Researcher: The target is a RelE family toxin from a Frankia type II toxin-antitoxin system: MKYTFRWRERAVRQLRAIPQPTALALLRALSLLGDDPRRPGSQVKKLAGHEDRYRLRVGDHRLLYEMDDGVLVVLAVGVGHRREVYCGM

The starting nanobody, numbered sequentially, is: EVQLVESGGGLVQAGGSLRLFCAASGFTIEHYFIAWLRQAPGKRREWVALIVSDELTLYADSVKDRFTISRDNAKNTVSLQMNSLKPEDTAIYFCARLGPNGFDLWGQGTQVTVSS

Predicted starting complex, target first:
Amino acid sequence: MKYTFRWRERAVRQLRAIPQPTALALLRALSLLGDDPRRPGSQVKKLAGHEDRYRLRVGDHRLLYEMDDGVLVVLAVGVGHRREVYCGM
Amino acid sequence: EVQLVESGGGLVQAGGSLRLFCAASGFTIEHYFIAWLRQAPGKRREWVALIVSDELTLYADSVKDRFTISRDNAKNTVSLQMNSLKPEDTAIYFCARLGPNGFDLWGQGTQVTVSS
Repeated sequence: MKYTFRWRERAVRQLRAIPQPTALALLRALSLLGDDPRRPGSQVKKLAGHEDRYRLRVGDHRLLYEMDDGVLVVLAVGVGHRREVYCGM
Repeated sequence: EVQLVESGGGLVQAGGSLRLFCAASGFTIEHYFIAWLRQAPGKRREWVALIVSDELTLYADSVKDRFTISRDNAKNTVSLQMNSLKPEDTAIYFCARLGPNGFDLWGQGTQVTVSS
């Protein structure tokens, strides 16, 4: 990959709070972005109102990330149907 | 050419410790997720530990609190500290790179044997 990964403390806590098989599936989906973290398949959506922020969806879960000058910063991890997961957007 | 090479395996008594090393060449380890997996005789290969970043490591329940995965970005290596070893930990241990198509690069493996 042409970028490194950083995780906000909130995102780390959220990932650790979900079952490990689900966490591994999210991480595998994140690795599938490869060299193009902005345009992979139908599971990635660019979020309006932000310059370079995206949502990656896997089953009922999603991962919010931003691209910041060669770094993919994971902002949050949560269940897609809960409103509180969206609060930090 | 890209490769992973494991080292540090051996024979150890139950309750003992070993440290495994995984050296990467031909790519920057910090840009990938690196895992340790193991395969015991007659069993399927199973995931043991994953390092995603310096802030985030994950472990299988069977090794949690006994094993520690870490990386040294300057040496381009990942290590697995294994403490309080049990006979059930006997296996060939592999390091692997998680890329866009799954685990796309594997080492040859290193044998760990834990005797009672």

Where does it sit?

Modeller: Across the target's strand from T4 to W7 and a helical surface including L15, L27 and L30. The binder's F33, V52 and L56 cover hydrophobic side chains there, while CDR3 reaches target S31 and L32. All structures and binding effects here are predictions, not experimental findings.

Researcher: Call the best design so far the parent. Does V52F in CDR2 improve predicted binding, or is it a liability?

Modeller: It's a major liability. Valine fits against target W7 and L27, but with phenylalanine no reliable complex emerges. The ring is probably too large.

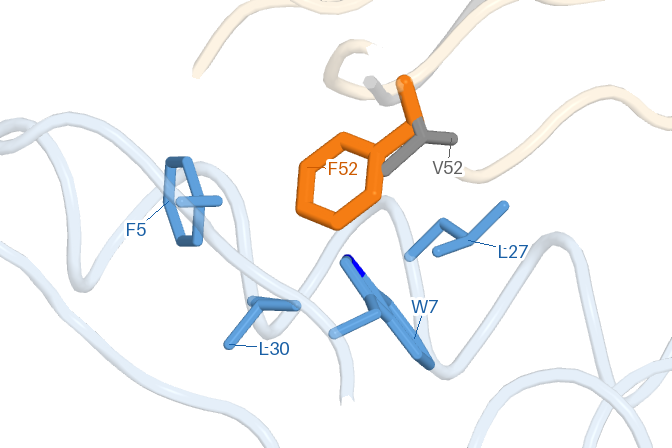
V52F near target W7 and L27, with the old side chain gray, the new one orange and target residues blue. The close-ups each come from a single predicted structure, whose polar contacts are dashed; the text counts only contacts that most of the models share.

Researcher: How does Y32H in CDR1 compare with the parent?

Modeller: It outperforms it in predicted affinity and becomes the parent. Tyrosine has no stable contact and histidine only grazes target K2, so the benefit may be indirect. Binder H31 loses its packing against target Y3 and T4, but E55 gains target R6, and T57 forms a backbone hydrogen bond with target R16.

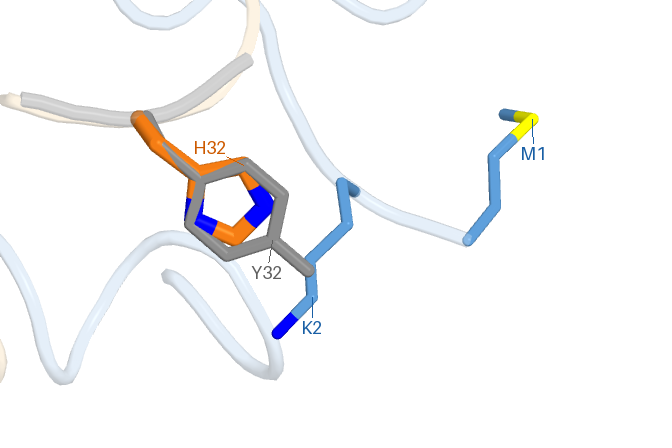
Y32H beside target M1 and K2.

Researcher: Summarise the consequence of F33G, V52G and L56F.

Modeller: Greatly reduced predicted binding, with no dependable placement. The glycines remove side chains covering target F5, W7, L27 and L30, while L56F adds bulk beside W7. Lost hydrophobic packing is a plausible cause, though the effects can't be separated.

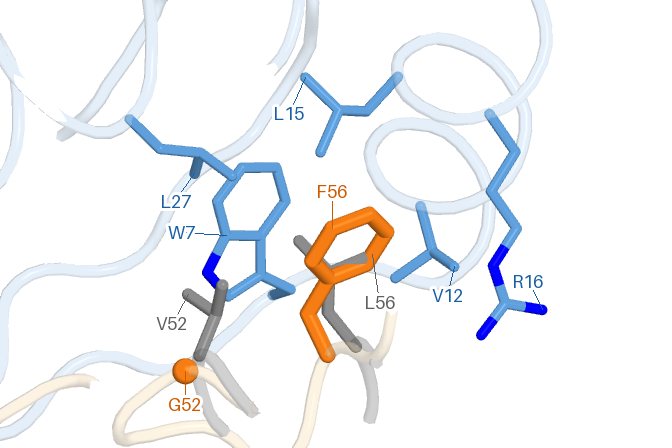
L56F and V52G, overlaid on the parent's pose, near target W7, L15 and L27.

Researcher: Is E55L in CDR2 better, worse or the same?

Modeller: Much worse, by prediction. Glutamate forms a salt bridge with target R6, which uncharged leucine cannot. The backbone at 55 now hydrogen bonds to target R16, while binder T57 loses that bond. The charge pair seems valuable.

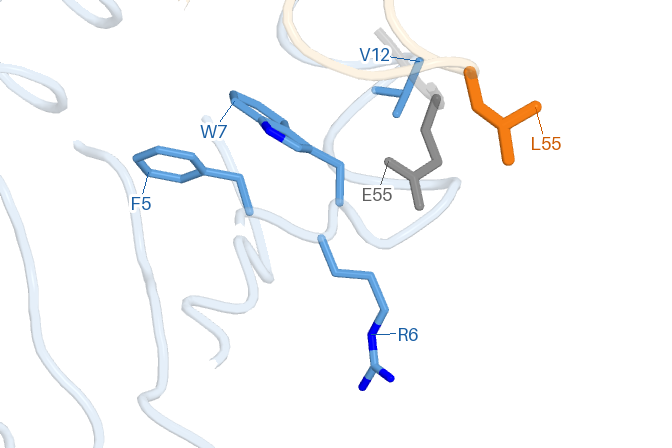
E55L near target R6 and W7.

Researcher: Does E30R in CDR1 help or hurt?

Modeller: Neither; it's predicted to be neutral, so the parent stays. Arginine rests against target T4, which glutamate only brushes. Charge appears to matter little here.

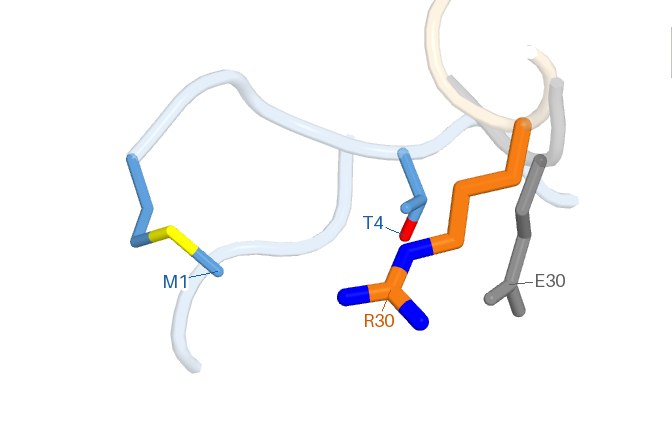
E30R beside target M1 and T4.

Researcher: How does the F33I, G99A variant compare?

Modeller: It falls short in modelled affinity. Binder F33 spans target F5, L27, L30 and S31, whereas isoleucine retains only L27. In CDR3, alanine skims target R28 and S31 as glycine does, so the missing ring is the likelier cause.

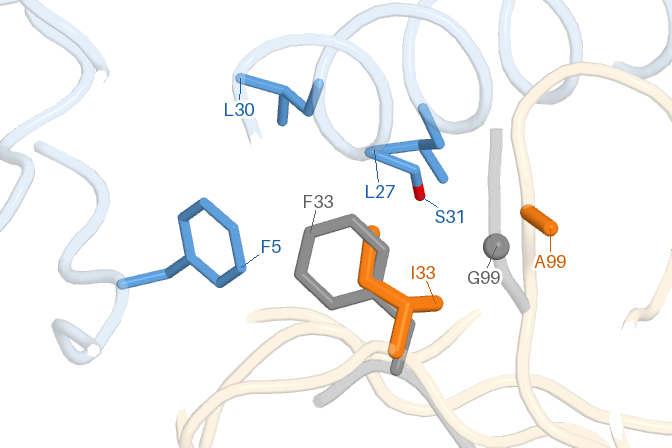
F33I and G99A with target F5, L27, L30 and S31.

Researcher: What follows from combining E30R with P100Y and N101R in CDR3?

Modeller: Enhanced predicted binding, and all are carried forward. Proline has a backbone hydrogen bond to target R28 and lies against L32. Tyrosine keeps the bond, adds one to S31 and leans on A29. Binder 101 merely brushes R28 either way, and E30R alone is neutral, so P100Y is a plausible contributor, though not isolated.

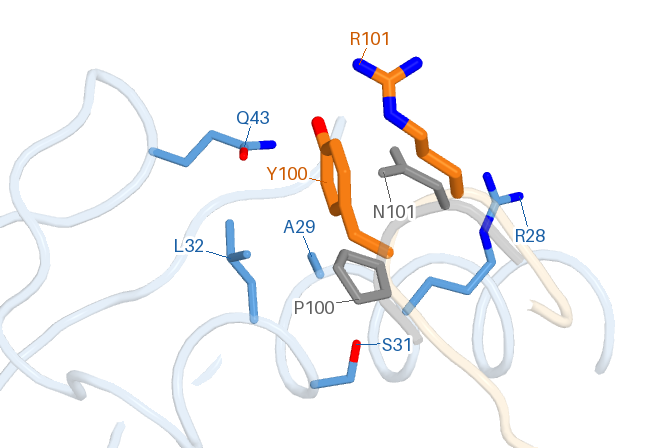
P100Y and N101R near target R28, A29, S31 and L32.

Researcher: Is the variant with H31Y, E55D and L58F better, worse or the same?

Modeller: Worse, as modelled. Binder Y31 lies along target K2, Y3 and T4, and F58 meets L15 and R16. But D55 loses the salt bridge to target R6 and the hydrogen bond to W7's backbone, and binder Y59 loses its bond to target Q20. Aspartate keeps the charge but may be too short.

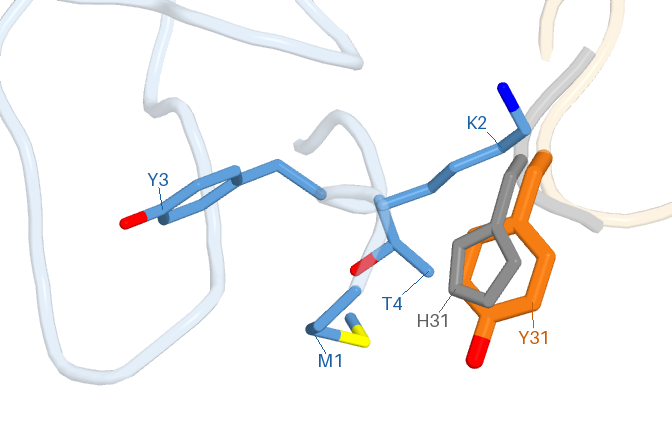
H31Y beside target K2, Y3 and T4.

Researcher: Is F33K an improvement or a liability?

Modeller: A severe predicted liability. Lysine still reaches target L27 and L30 but loses F5 and S31, and binder Y100 loses its hold on A29 and S31. A charge probably sits poorly on this hydrophobic patch.

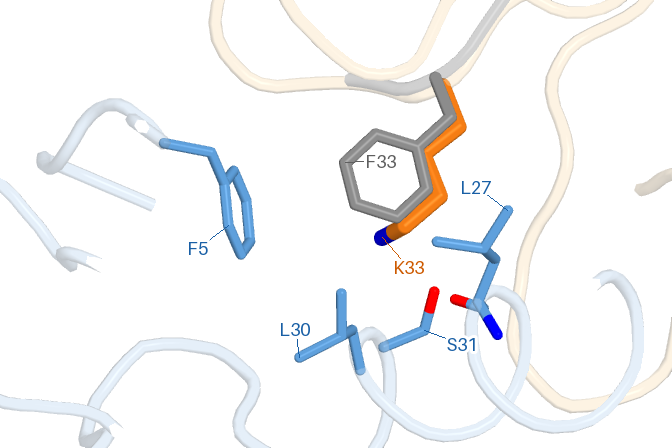
F33K facing target F5, L27, L30 and S31.

Researcher: How does H31Y with D104E in CDR3 compare?

Modeller: It beats the parent in computed affinity and replaces it. Histidine touches target K2 and hydrogen bonds to Y3's backbone; the larger tyrosine trades that bond for packing along K2, Y3 and T4. Position 104 has no lasting contact either way. That points to H31Y without isolating it, and suggests the earlier loss came from E55D or L58F.

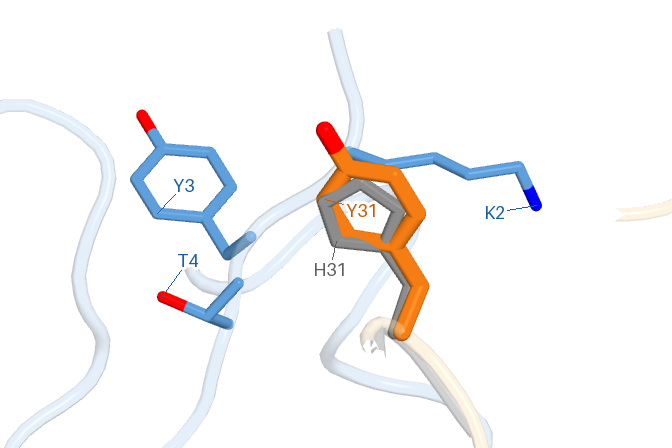
H31Y alongside target K2, Y3 and T4.

Researcher: Summarise the effect of S53F and Y100M.

Modeller: Sharply reduced predicted binding, with no trustworthy pose. Binder S53 in CDR2 sits just within reach of target F5 and W7, where a ring may not fit. Methionine also removes the ring lying against target A29 and L32. Either could be responsible.

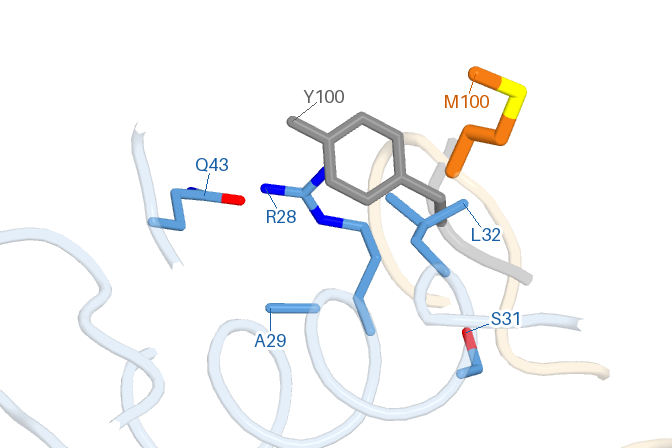
Y100M near target R28, A29, S31 and L32.

Researcher: Are L98W, Y100Q and G102D, all in CDR3, together better, worse or the same?

Modeller: The prediction is worse. Tryptophan keeps target R28 but exchanges L27 for L24. Glutamine retains L32 but loses A29 and the backbone bonds to R28 and S31. Aspartate, like glycine, hardly meets R28. The loop seems less well seated.

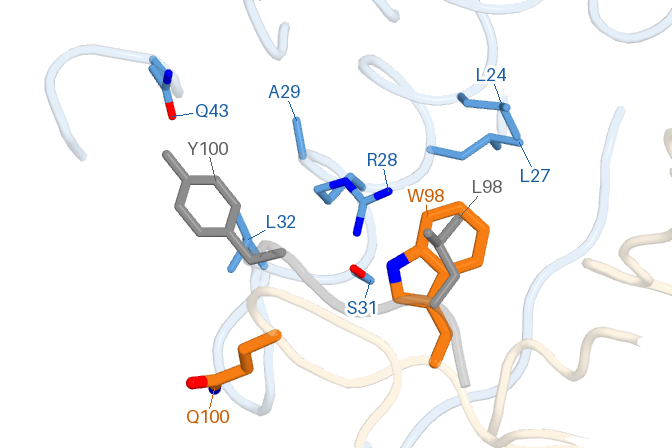
Y100Q and L98W near target L24, L27, R28 and L32.

Researcher: Do Y31I, S53R and G102S improve binding?

Modeller: They're predicted to be a serious liability, and the binder finds no convincing position. Isoleucine removes the ring along target K2 to T4, arginine may crowd F5 and W7, and serine replaces a flexible glycine near R28. No single cause stands out.

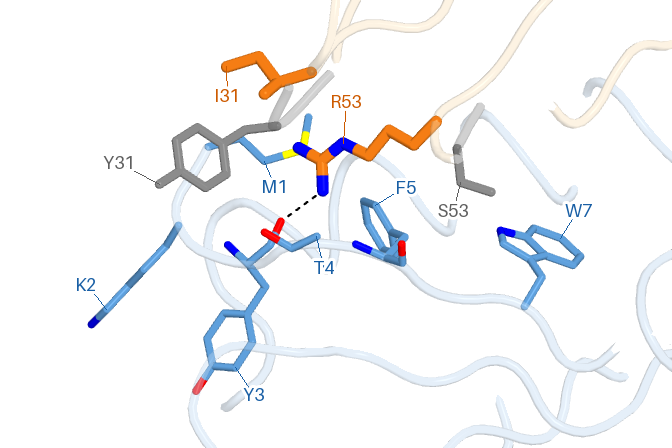
S53R and Y31I near target K2, Y3, F5 and W7.

Researcher: How does the F33V, L56M variant measure up?

Modeller: It falls far short in expected affinity, and the pose moves. Valine gives up the ring's contacts and only grazes target W7. Methionine leaves W7 and lies against V12, L15 and R16, while binder R30 loses target T4 and Y31 loses K2 and Y3. F33 may be what holds the binder in register.

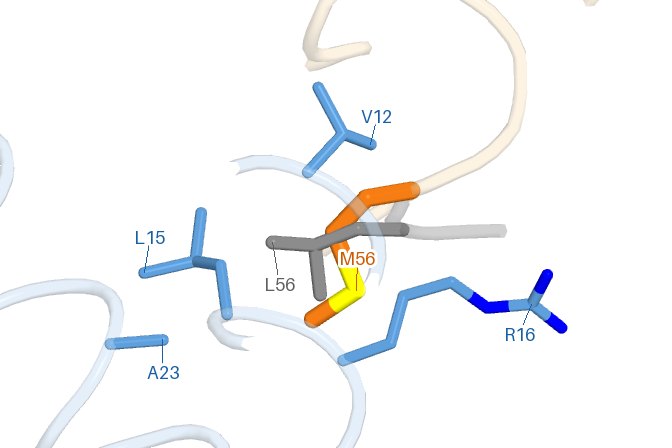
L56M near target V12, L15 and R16, with the old binder overlaid on the new pose.

Researcher: What is the consequence of F33Y with L50Y in CDR2?

Modeller: Heavily reduced predicted binding, without a credible complex. F33Y brings a hydroxyl to the hydrophobic patch, and L50Y puts a large ring where leucine lightly touches target L24 and L27. Crowding or a buried polar group could explain it.

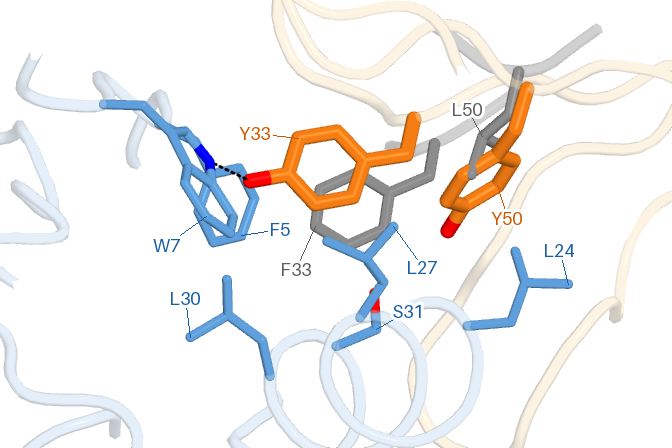
F33Y and L50Y near target F5, L24, L27 and L30.

Researcher: Is L58P with Y59N in CDR2 better, worse or the same?

Modeller: About the same in the model, so neither is kept. Proline drops leucine's faint contacts with target L15, R16 and L27, and binder T57 loses its bond to R16. Asparagine preserves the hydrogen bond to target Q20, presumably because it uses the binder's backbone.

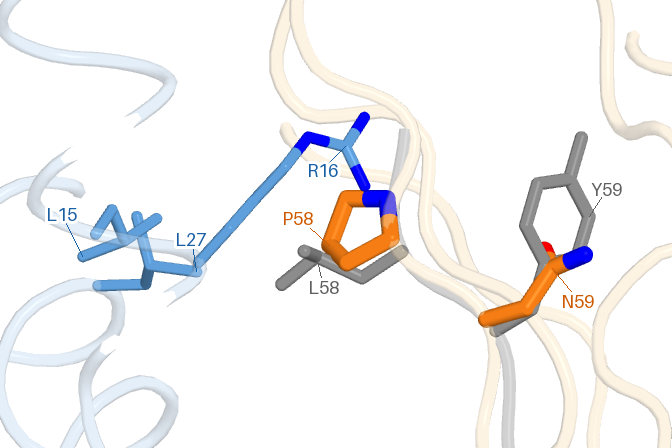
Y59N and L58P near target L15, R16 and L27.

Researcher: Does L58I alone help or hurt?

Modeller: Neither; predicted binding holds steady and the parent stays. Isoleucine brushes target L15, Q20 and L27, as loosely as leucine meets its neighbours. This position looks peripheral.

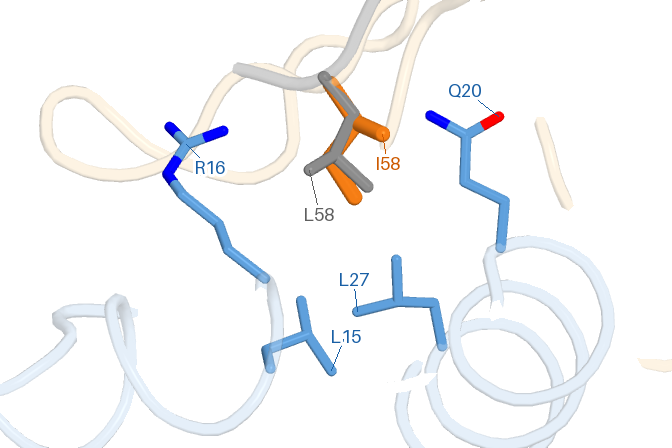
L58I near target L15, R16, Q20 and L27.

Researcher: How does the variant with Y31H, F33Y and T57S compare?

Modeller: It falls far below the parent in predicted affinity, with no reliable pose. Histidine at 31 is accommodated in earlier parents, and serine could in principle keep T57's backbone bond to target R16. Suspicion rests on F33Y, shared with another poorly placed variant, though it never appears alone.

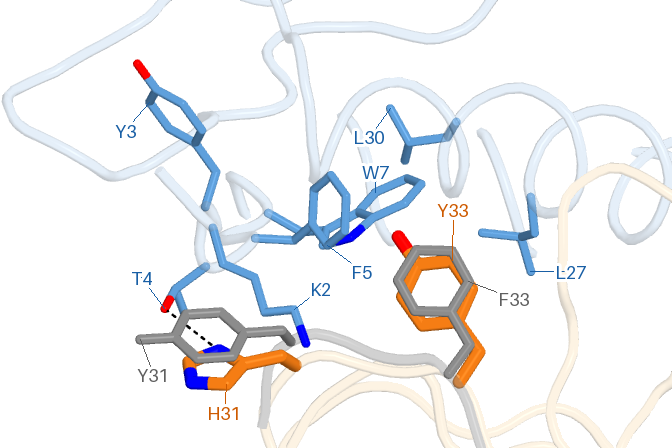
F33Y and Y31H near target Y3, F5, L27 and L30.

Researcher: Which design is best overall, and what does this target want?

Modeller: The design carrying E30R, H31Y, Y32H, P100Y, N101R and D104E has a confidently modelled interface and far better predicted binding than the start: EVQLVESGGGLVQAGGSLRLFCAASGFTIRYHFIAWLRQAPGKRREWVALIVSDELTLYADSVKDRFTISRDNAKNTVSLQMNSLKPEDTAIYFCARLGYRGFELWGQGTQVTVSS

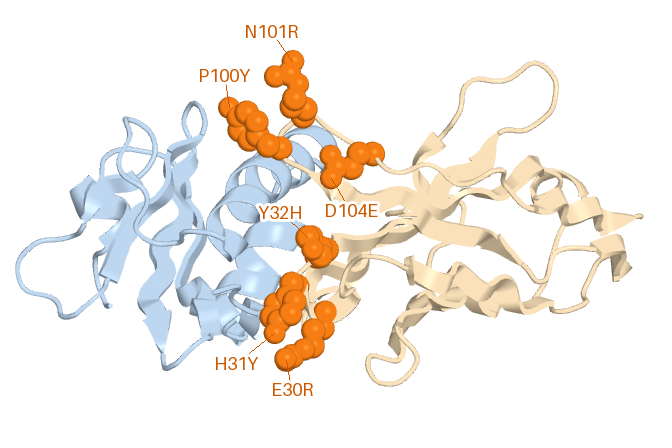
The final complex, with the target pale blue, the binder pale orange and side chains that differ from the start as orange spheres.

Modeller: The predictions favor a closely fitted hydrophobic centre: binder F33 over target F5, L27 and L30, with V52 and L56 against W7. Beside it, they favor glutamate at 55, charged and long enough to pair with target R6. Tyrosines at 31 and 100 appear to suit the flanks, along target K2 to T4 and R28 to L32 respectively, though both arrive with other substitutions. Histidine at 32 is favored, perhaps indirectly, while 30, 58 and 59 tolerate some change.

They argue against replacing F33, enlarging V52 or removing the charge at 55. Less certainly, since those substitutions come in combinations, they also disfavor shortening E55, adding bulk at 50 or 53, and losing the ring at 100.